# A nanobody against Gemmata OmpH, mutation by mutation

The starting design was a nanobody set against an OmpH family outer membrane protein from Gemmata, with all three CDRs touching the target.

Target sequence: MKRYAAYGAIGTLLLCVTGCGGPDALVKEFIANLNVYAETLEKREPKEKQQAALERIKATTEKIDRLKLSKEDQDKLFARYDAEFKRVKERVEAAQKAVAMEGADADTPDLFATFKLK

Starting nanobody: QVQLVESGGGMVQPGGSLRLSCAASGFTYILYAESWVRRAPGKGPEWVSTIIQFFGKISYADSVKGRFTISRDNAKNTLYLQMNSLKPEDTALYYCARHSGLSTPAGDAHWGQGTQVTVSS

Structure prediction before any mutation:
């Protein structure tokens, strides 16, 4: 059920090409990619897999930006997924904290590190 | 296309305050990070502060902690920098940037044209 027993649903995996999927599908893709990133941290996957997960999140945010939604439409869209957003935010934050408590090395890909320009 | 416009700069004496604004069009605020970066005369760019609203994360350069406050008004799609206890060293052209790359460096950022802040007696 959850992934597409109905393969007709498919295709979320297959629809991650530029310009495919409506607003709701892209938000679901964004949440799914955040969960994948959290999982790579939880499992202590290789840095390359962690970085690849971050690139998928970036790609999805760019697709959503290209929709050019009005503020009102964007707010309504994200409100429909508020519970899911809260859960994935908590999951990512917990995973990042757990890695940091184990003495994360300087090469661990961090969702937020790229915003600090030294 | 995303456009960023800074305002609120000016001349102020040491110890004074200013509030910078950065108005954005092409709004997708929940999925972006937004930053202030400054360039002093004859110097390279220096990062000042970043807000990532989706995660509620705010960070500051050590040189401005306790004096500057970054904030955002989602209804107006506007980023702010409240600057208090200004020093001559804060004199610079201040830019805002919107970053789409949660995993990508600032090279993908959209930048404004900057607003001048001058702190002198």
């Amino acid at each position: 059920m959850k992934r597409y027993a109905a393969y007709g649903a498919i295709g979320t995996l297959l629809l991650c090409v530029t310009g495919c999927g409506g607003p709701d599908a892209l938000v679901k893709e964004f949440i799914a990619n955040l969960n994948v990133y959290a999982e790579t941290l939880e499992k202590r996957e290789p840095k390359e897999k962690q970085q690849a997960a971050l690139e998928r999140i970036k790609a999805t945010t760019e697709k959503i930006d290209r929709l050019k939604l009005s503020k009102e439409d964007q707010d309504k869209l994200f409100a429909r997924y508020d519970a899911e957003f809260k859960r994935v935010k908590e999951r990512v934050e917990a995973a990042q904290k757990a890695v940091a408590m184990e003495g994360a090395d300087a090469d661990t890909p961090d969702l937020f590190a790229t915003f600090k320009l030294k | 296309q995303v456009q960023l416009v800074e305002s609120g700069g000016g001349m102020v004496q040491p110890g004074g305050s200013l509030r910078l604004s950065c108005a954005a069009s092409g709004f997708t605020y929940i999925l972006y990070a937004e930053s202030w970066v400054r360039r002093a005369p004859g110097k390279g760019p220096e990062w000042v502060s970043t807000i990532i609203q989706f995660f509620g994360k705010i960070s500051y350069a050590d040189s401005v902690k306790g004096r500057f406050t970054i904030s955002r008004d989602n209804a107006k799609n506007t980023l702010y920098l409240q600057m208090n206890s200004l020093k001559p060293e804060d004199t610079a052209l201040y830019y805002c940037a919107r970053h789409s790359g949660l995993s990508t460096p600032a090279g993908d950022a959209h930048w404004g044209q900057g607003t001048q802040v001058t702190v002198s007696s």

All structures and binding outcomes here were predicted by computer, and none was measured. Numbering runs sequentially along each chain and follows no antibody scheme.

CDR1 lay against the target's helices, where binder L31 met a largely hydrophobic patch and binder T28 and Y32 hydrogen-bonded to target D65. In CDR2, F54 rested on target F30, L34, F85 and K89, while its neighbour F55 reached target L111 and F112. Further along that target loop, F115 was contacted by binder A33, W47, T50, I52 and H99. Each design was built on the template, meaning the best design so far.

## 1. L31→K

Predicted binding by the L31→K design trailed that of the template. The CDR1 leucine had packed against target F30, T61, I64 and F78, whereas the lysine design could not be placed reliably. In this template, a charge was probably hard to accommodate among those mostly nonpolar side chains.

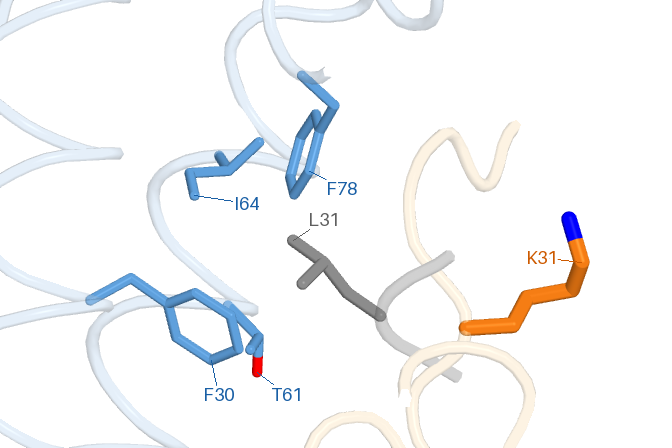
L31→K, with the old side chain gray, the new one orange and target F30, T61, I64 and F78 blue. Dashes in these pictures mark polar contacts in a single prediction; some don't hold up in repeat predictions, and the text doesn't count them.

## 2. L31→K and T104→P

Carrying L31→K and T104→P, the binder was impaired in modelled binding relative to the template. T104 in CDR3 had only grazed target E55, K58 and T114. No dependable complex emerged, and the proline evidently did not offset the lysine.

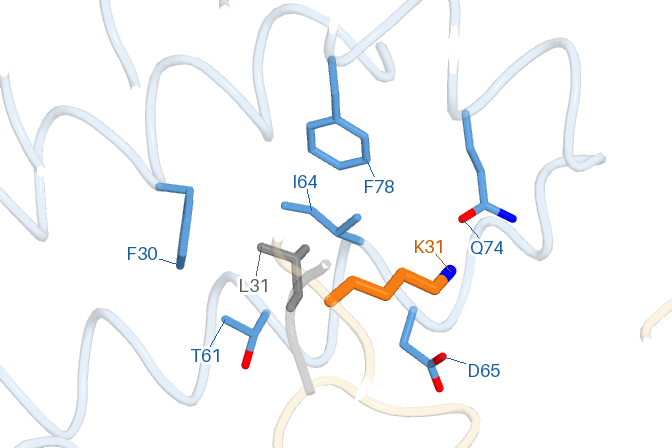
L31→K amid target F30, T61, I64, D65, Q74 and F78.

## 3. L31→K, S100→H and T104→P

With L31→K, S100→H and T104→P, computed affinity probably sank below the template's. S100 in CDR3 had made marginal contact with target K58 and E62. Histidine offers a longer polar side chain, but the binding geometry was too uncertain to show what it did.

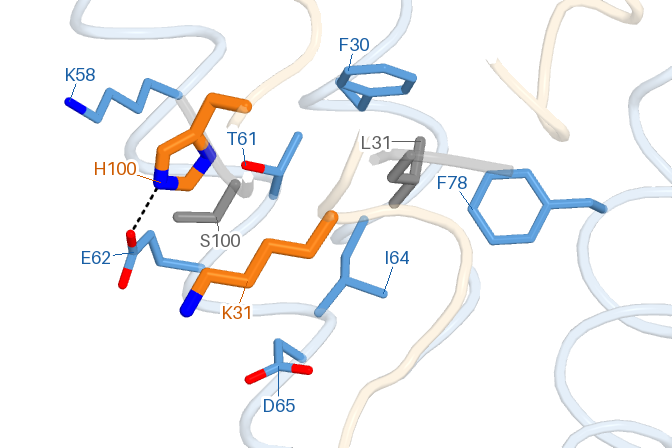
L31→K and S100→H near target F30, K58, T61, E62 and F78.

## 4. F54→L

With F54→L engineered into CDR2, the target was predicted to find the binder an essentially unchanged partner. Leucine still met target F30 and F85, but gave up target L34 and both the packing and backbone hydrogen bond with target K89. A smaller hydrophobic residue apparently sufficed, and the template stayed as it was.

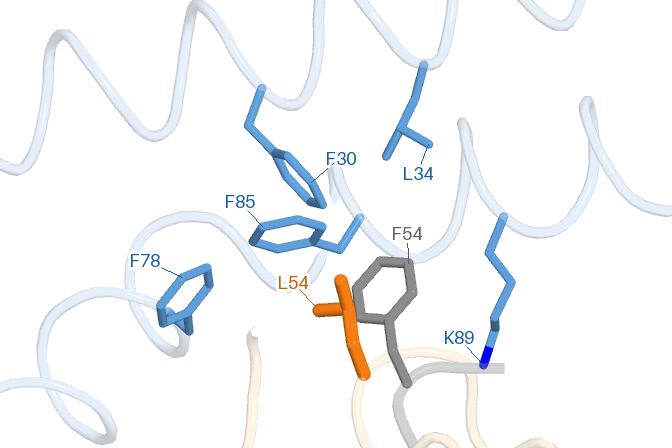
F54→L beside target F30, L34, F78, F85 and K89.

## 5. F27→N

F27→N yielded a binder expected to grip the target less firmly than the template. Binder F27 had merely brushed target L69 and Q74, and the mutant had no trustworthy placement, so contacts do not explain the loss. The ring may have supported the shape of CDR1.

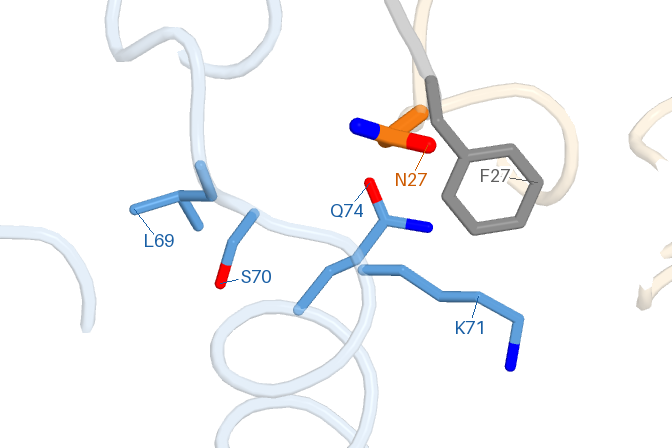
F27→N near target L69, S70, K71 and Q74.

## 6. F54→D and S100→G

Modelled binding with F54→D and S100→G fell behind the template's, and the complex was poorly defined. Aspartate put a charge where the CDR2 ring had met target F30, L34 and F85, a plausible penalty given that leucine was tolerated. Glycine may also have loosened CDR3, and the two effects could not be separated.

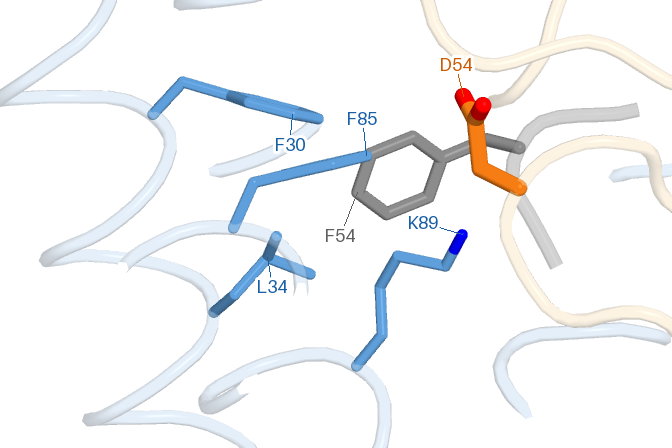
F54→D with target F30, L34, F85 and K89.

## 7. L31→T, T50→F and S103→H

Carrying L31→T, T50→F and S103→H, the binder was about unchanged in predicted binding, so the template was kept. Threonine retained target F30, T61 and F78 but lost I64. In CDR2, phenylalanine exchanged packing and a hydrogen bond with target F115 for packing on target F112. The CDR3 histidine settled against target L54 and L111. Gains and losses may have cancelled.

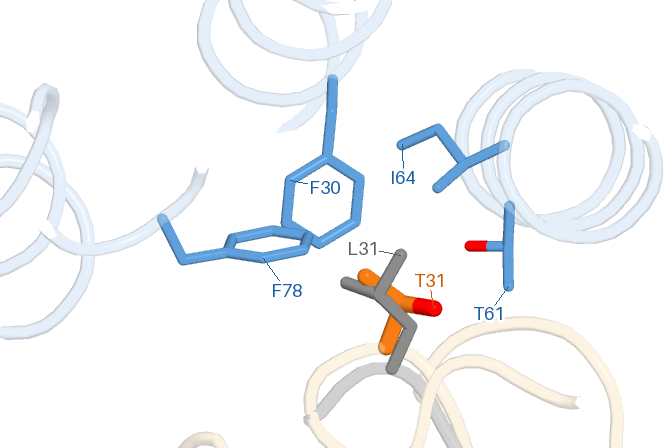
L31→T facing target F30, T61, I64 and F78.

## 8. L31→H

The L31→H design's computed affinity probably dropped below the template's. No reliable arrangement replaced leucine's fit against target F30, T61, I64 and F78. In this setting, a polar ring seemed harder to accommodate than the small threonine.

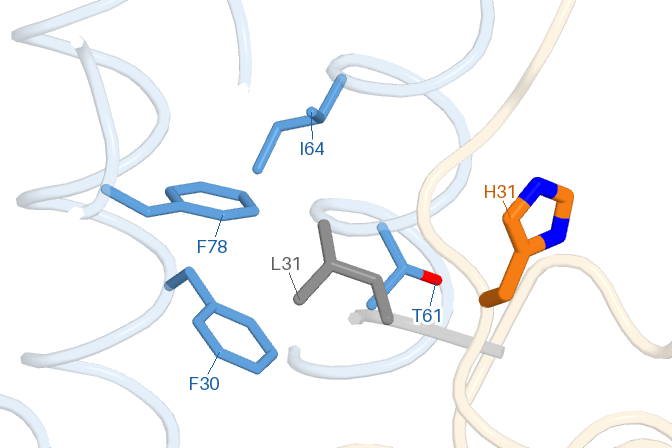
L31→H laid onto the earlier design's pose, with target F30, T61, I64 and F78.

## 9. Y29→H

With Y29→H in CDR1, the binder was predicted to be a looser partner than the template. Tyrosine had hydrogen-bonded to target D75, and the shorter histidine might not span that gap or offer as much packing surface. The mutant's position was too uncertain to confirm either idea.

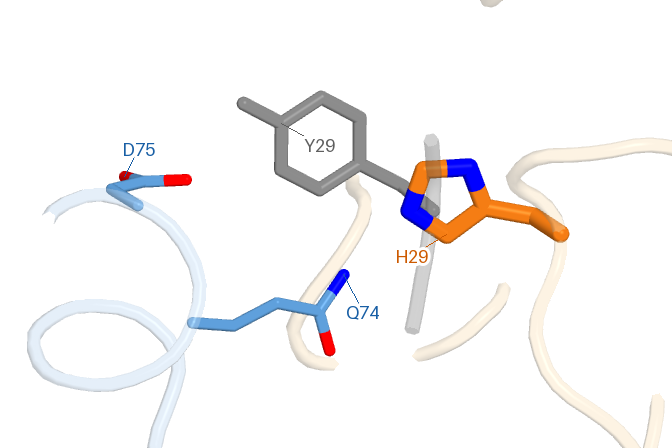
Y29→H beside target Q74 and D75.

## 10. Y29→F and I52→G

Y29→F with I52→G gave a weaker modelled grip than the template's, with no well-defined complex. Phenylalanine lacked tyrosine's hydroxyl for bonding to target D75, and glycine removed a CDR2 side chain that had lain against target F112 and F115. Either loss could have mattered.

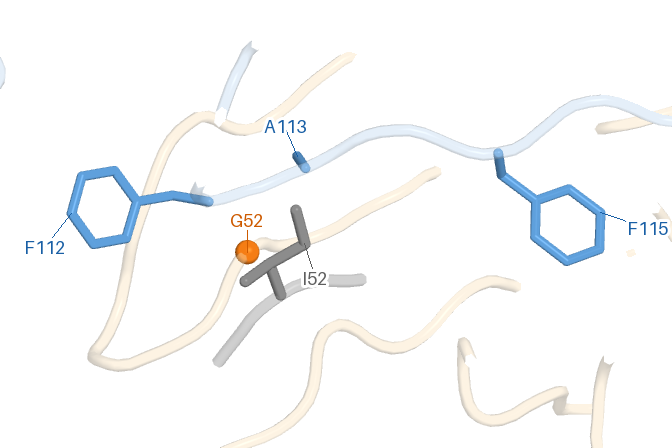
I52→G near target F112, A113 and F115.

## 11. L31→R

Predicted binding by the L31→R design lagged behind the template's, and its placement was unreliable. As with lysine, this template appeared unable to fit a long, positive side chain where leucine had met target F30, I64 and F78.

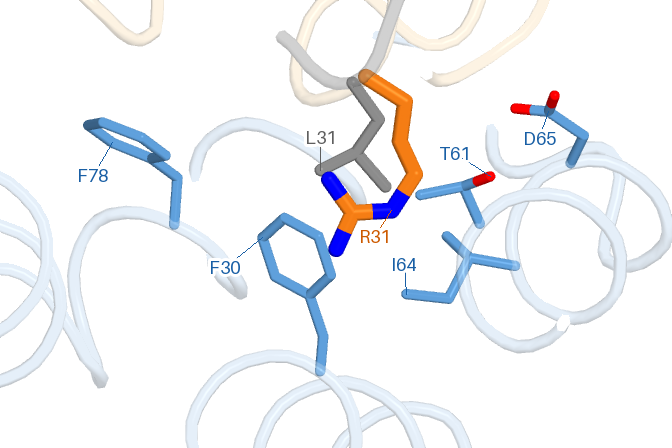
L31→R amid target F30, T61, I64, D65 and F78.

## 12. L31→F

Carrying L31→F, the binder roughly matched the template in computed binding, and the mutation was not kept. The ring contacted target F30, T61 and I64 but not F78. Binder Y29 gained a backbone hydrogen bond to target Q74, while binder F54 stopped packing against target K89. Extra hydrophobic bulk seemed tolerated without being useful.

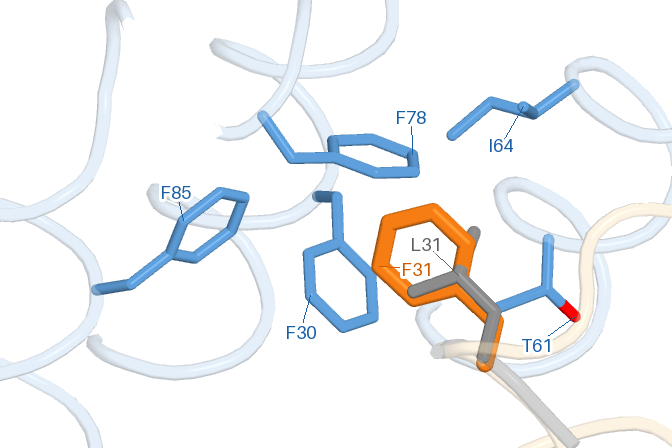
L31→F with target F30, T61, I64, F78 and F85.

## 13. G101→W, T104→P and P105→N

With G101→W, T104→P and P105→N, predicted affinity probably rose above the template's, and this design became the new template. These CDR3 positions had made little or no contact. Now tryptophan bridged target F30 and L111, and proline lay on target A113 and F115, its backbone hydrogen-bonded to that of target K116. Asparagine only skimmed the target.

Binder A106 also bonded to the backbone of target K116, and binder A97 and A109 closed around target F115. The gain plausibly came from CDR3 engaging this loop more fully, though no single mutation can take the credit.

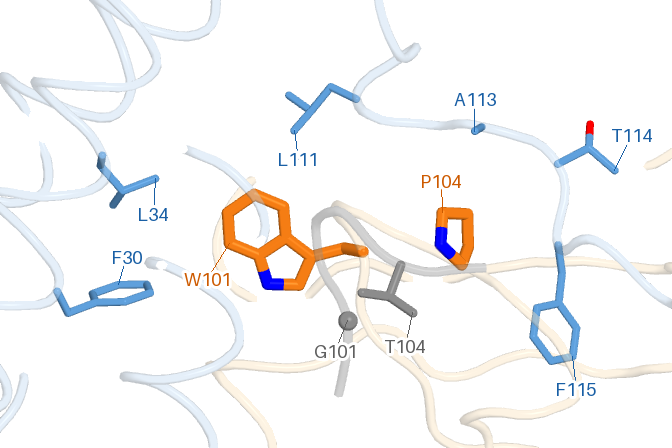
T104→P and G101→W, with the old binder laid onto the new pose, near target F30, L111, A113 and F115.

## 14. H99→V and S103→R

With H99→V and S103→R in CDR3, the target was expected to find the binder a looser partner than the new template. Valine scarcely reached target F115, on which histidine had rested, and arginine stayed peripheral, near target Q51 and K58. Binder V37 lost target L117, binder A97 lost target F115, and binder P104 lost its backbone bond to target K116. Together the mutations seemed to weaken the hold on the loop.

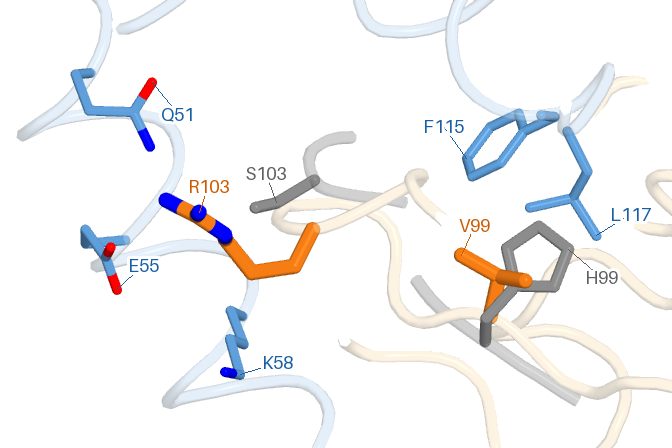
S103→R and H99→V with target Q51, E55, K58, F115 and L117.

## 15. L31→K

L31→K yielded a binder predicted to grip more firmly than the template, and it was carried forward. Leucine had sat against target F30, T61, I64 and F78. Lysine kept T61 and formed salt bridges with target E62 and D65. Binder I30 gained target F30, binder Y29 gained target F78, and the backbone of binder F27 bonded to target Q74, although binder T28 and Y32 lost some contacts.

The same mutation had lowered predicted binding in design 1. Perhaps the remodelled CDR3, with W101 covering target F30, now anchored the binder well enough for lysine to turn toward the acidic residues. A mutation's effect can depend on the rest of the interface.

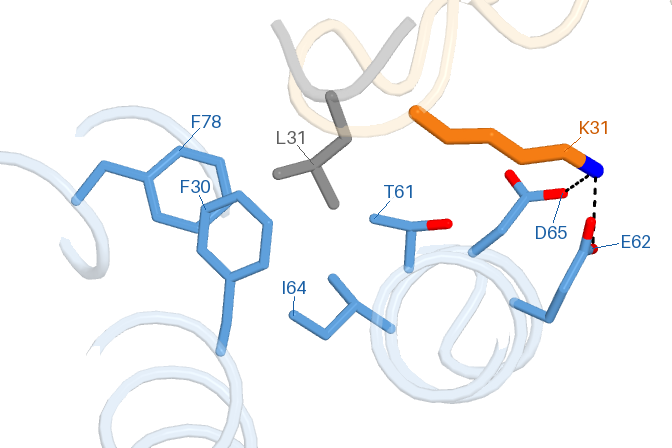
L31→K among target F30, T61, E62, I64, D65 and F78.

## 16. I30→L and F55→W

Modelled binding with I30→L and F55→W surpassed the template's, and both mutations were kept. In CDR1, leucine retained target F30 and F78 while trading target I64 for F85, and binder T28 picked up target I64. In CDR2, tryptophan kept target K89, L111 and F112 and added L34 and V92. The larger ring plausibly filled the space between helices and loop better, but this design alone could not apportion the gain.

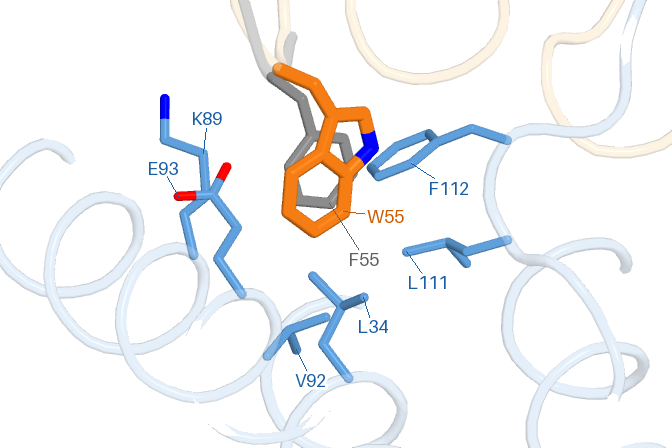
F55→W beside target L34, K89, V92, E93, L111 and F112.

## 17. W55→F

Carrying W55→F, the binder was greatly impaired in predicted binding relative to the template, so tryptophan stayed. Phenylalanine held target K89, V92, L111 and F112 and added E93, but no longer reached L34. Binder T28, Y29 and P104 also lost contacts. Because binder L30 remained, this reversal isolated the value of tryptophan, which probably lay in its reach and in how it seated the other loops.

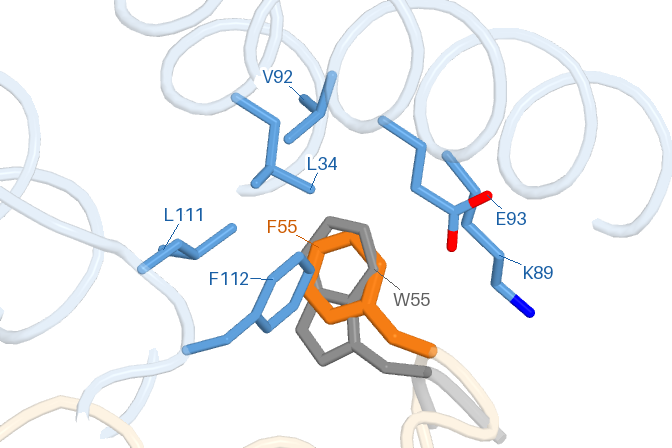
W55→F beside target L34, K89, V92, E93, L111 and F112.

## 18. L102→I

The L102→I design's computed affinity probably stayed level with the template's, and leucine was retained. Isoleucine preserved the CDR3 contacts with target I57 and K58 and added target L54, while binder S103 lost its hydrogen bond to target K58. Either aliphatic shape seemed to suit this helix.

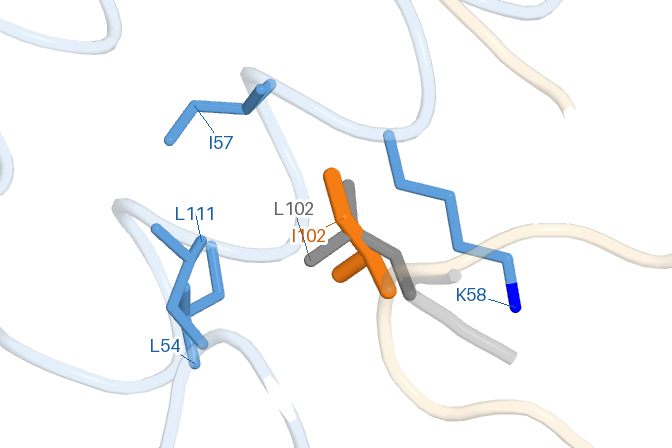
L102→I near target L54, I57, K58 and L111.

## What the target wants from a binder

The best overall was design 16, predicted to bind far better than the start. It carried I30→L, L31→K, F55→W, G101→W, T104→P and P105→N.

Final nanobody: QVQLVESGGGMVQPGGSLRLSCAASGFTYLKYAESWVRRAPGKGPEWVSTIIQFWGKISYADSVKGRFTISRDNAKNTLYLQMNSLKPEDTALYYCARHSWLSPNAGDAHWGQGTQVTVSS

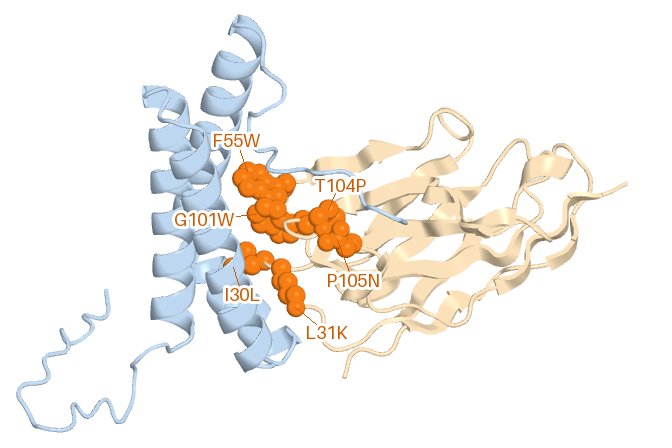
The final complex, with the target pale blue, the binder pale orange and side chains that differ from the start as orange spheres.

The predictions favored broad hydrophobic coverage of target F30, L34, F78, F85 and L111. On the binder, that meant tryptophan at 55, phenylalanine or leucine at 54, and an aliphatic residue at 30. They favored CDR3's W101, P104 and N105 as a set, with backbone bonds to target K116, binder H99 beside target F115, and leucine or isoleucine at binder position 102.

At binder position 31, they favored lysine paired with target E62 and D65, but only once that CDR3 was present. Without it, leucine or phenylalanine fared better than lysine, arginine or histidine. The predictions argued most strongly against shrinking binder W55, and also disfavored asparagine at 27 and histidine at 29. Aspartate at 54, glycine at 52 and valine at 99 looked unpromising too, although each was tried only alongside another mutation.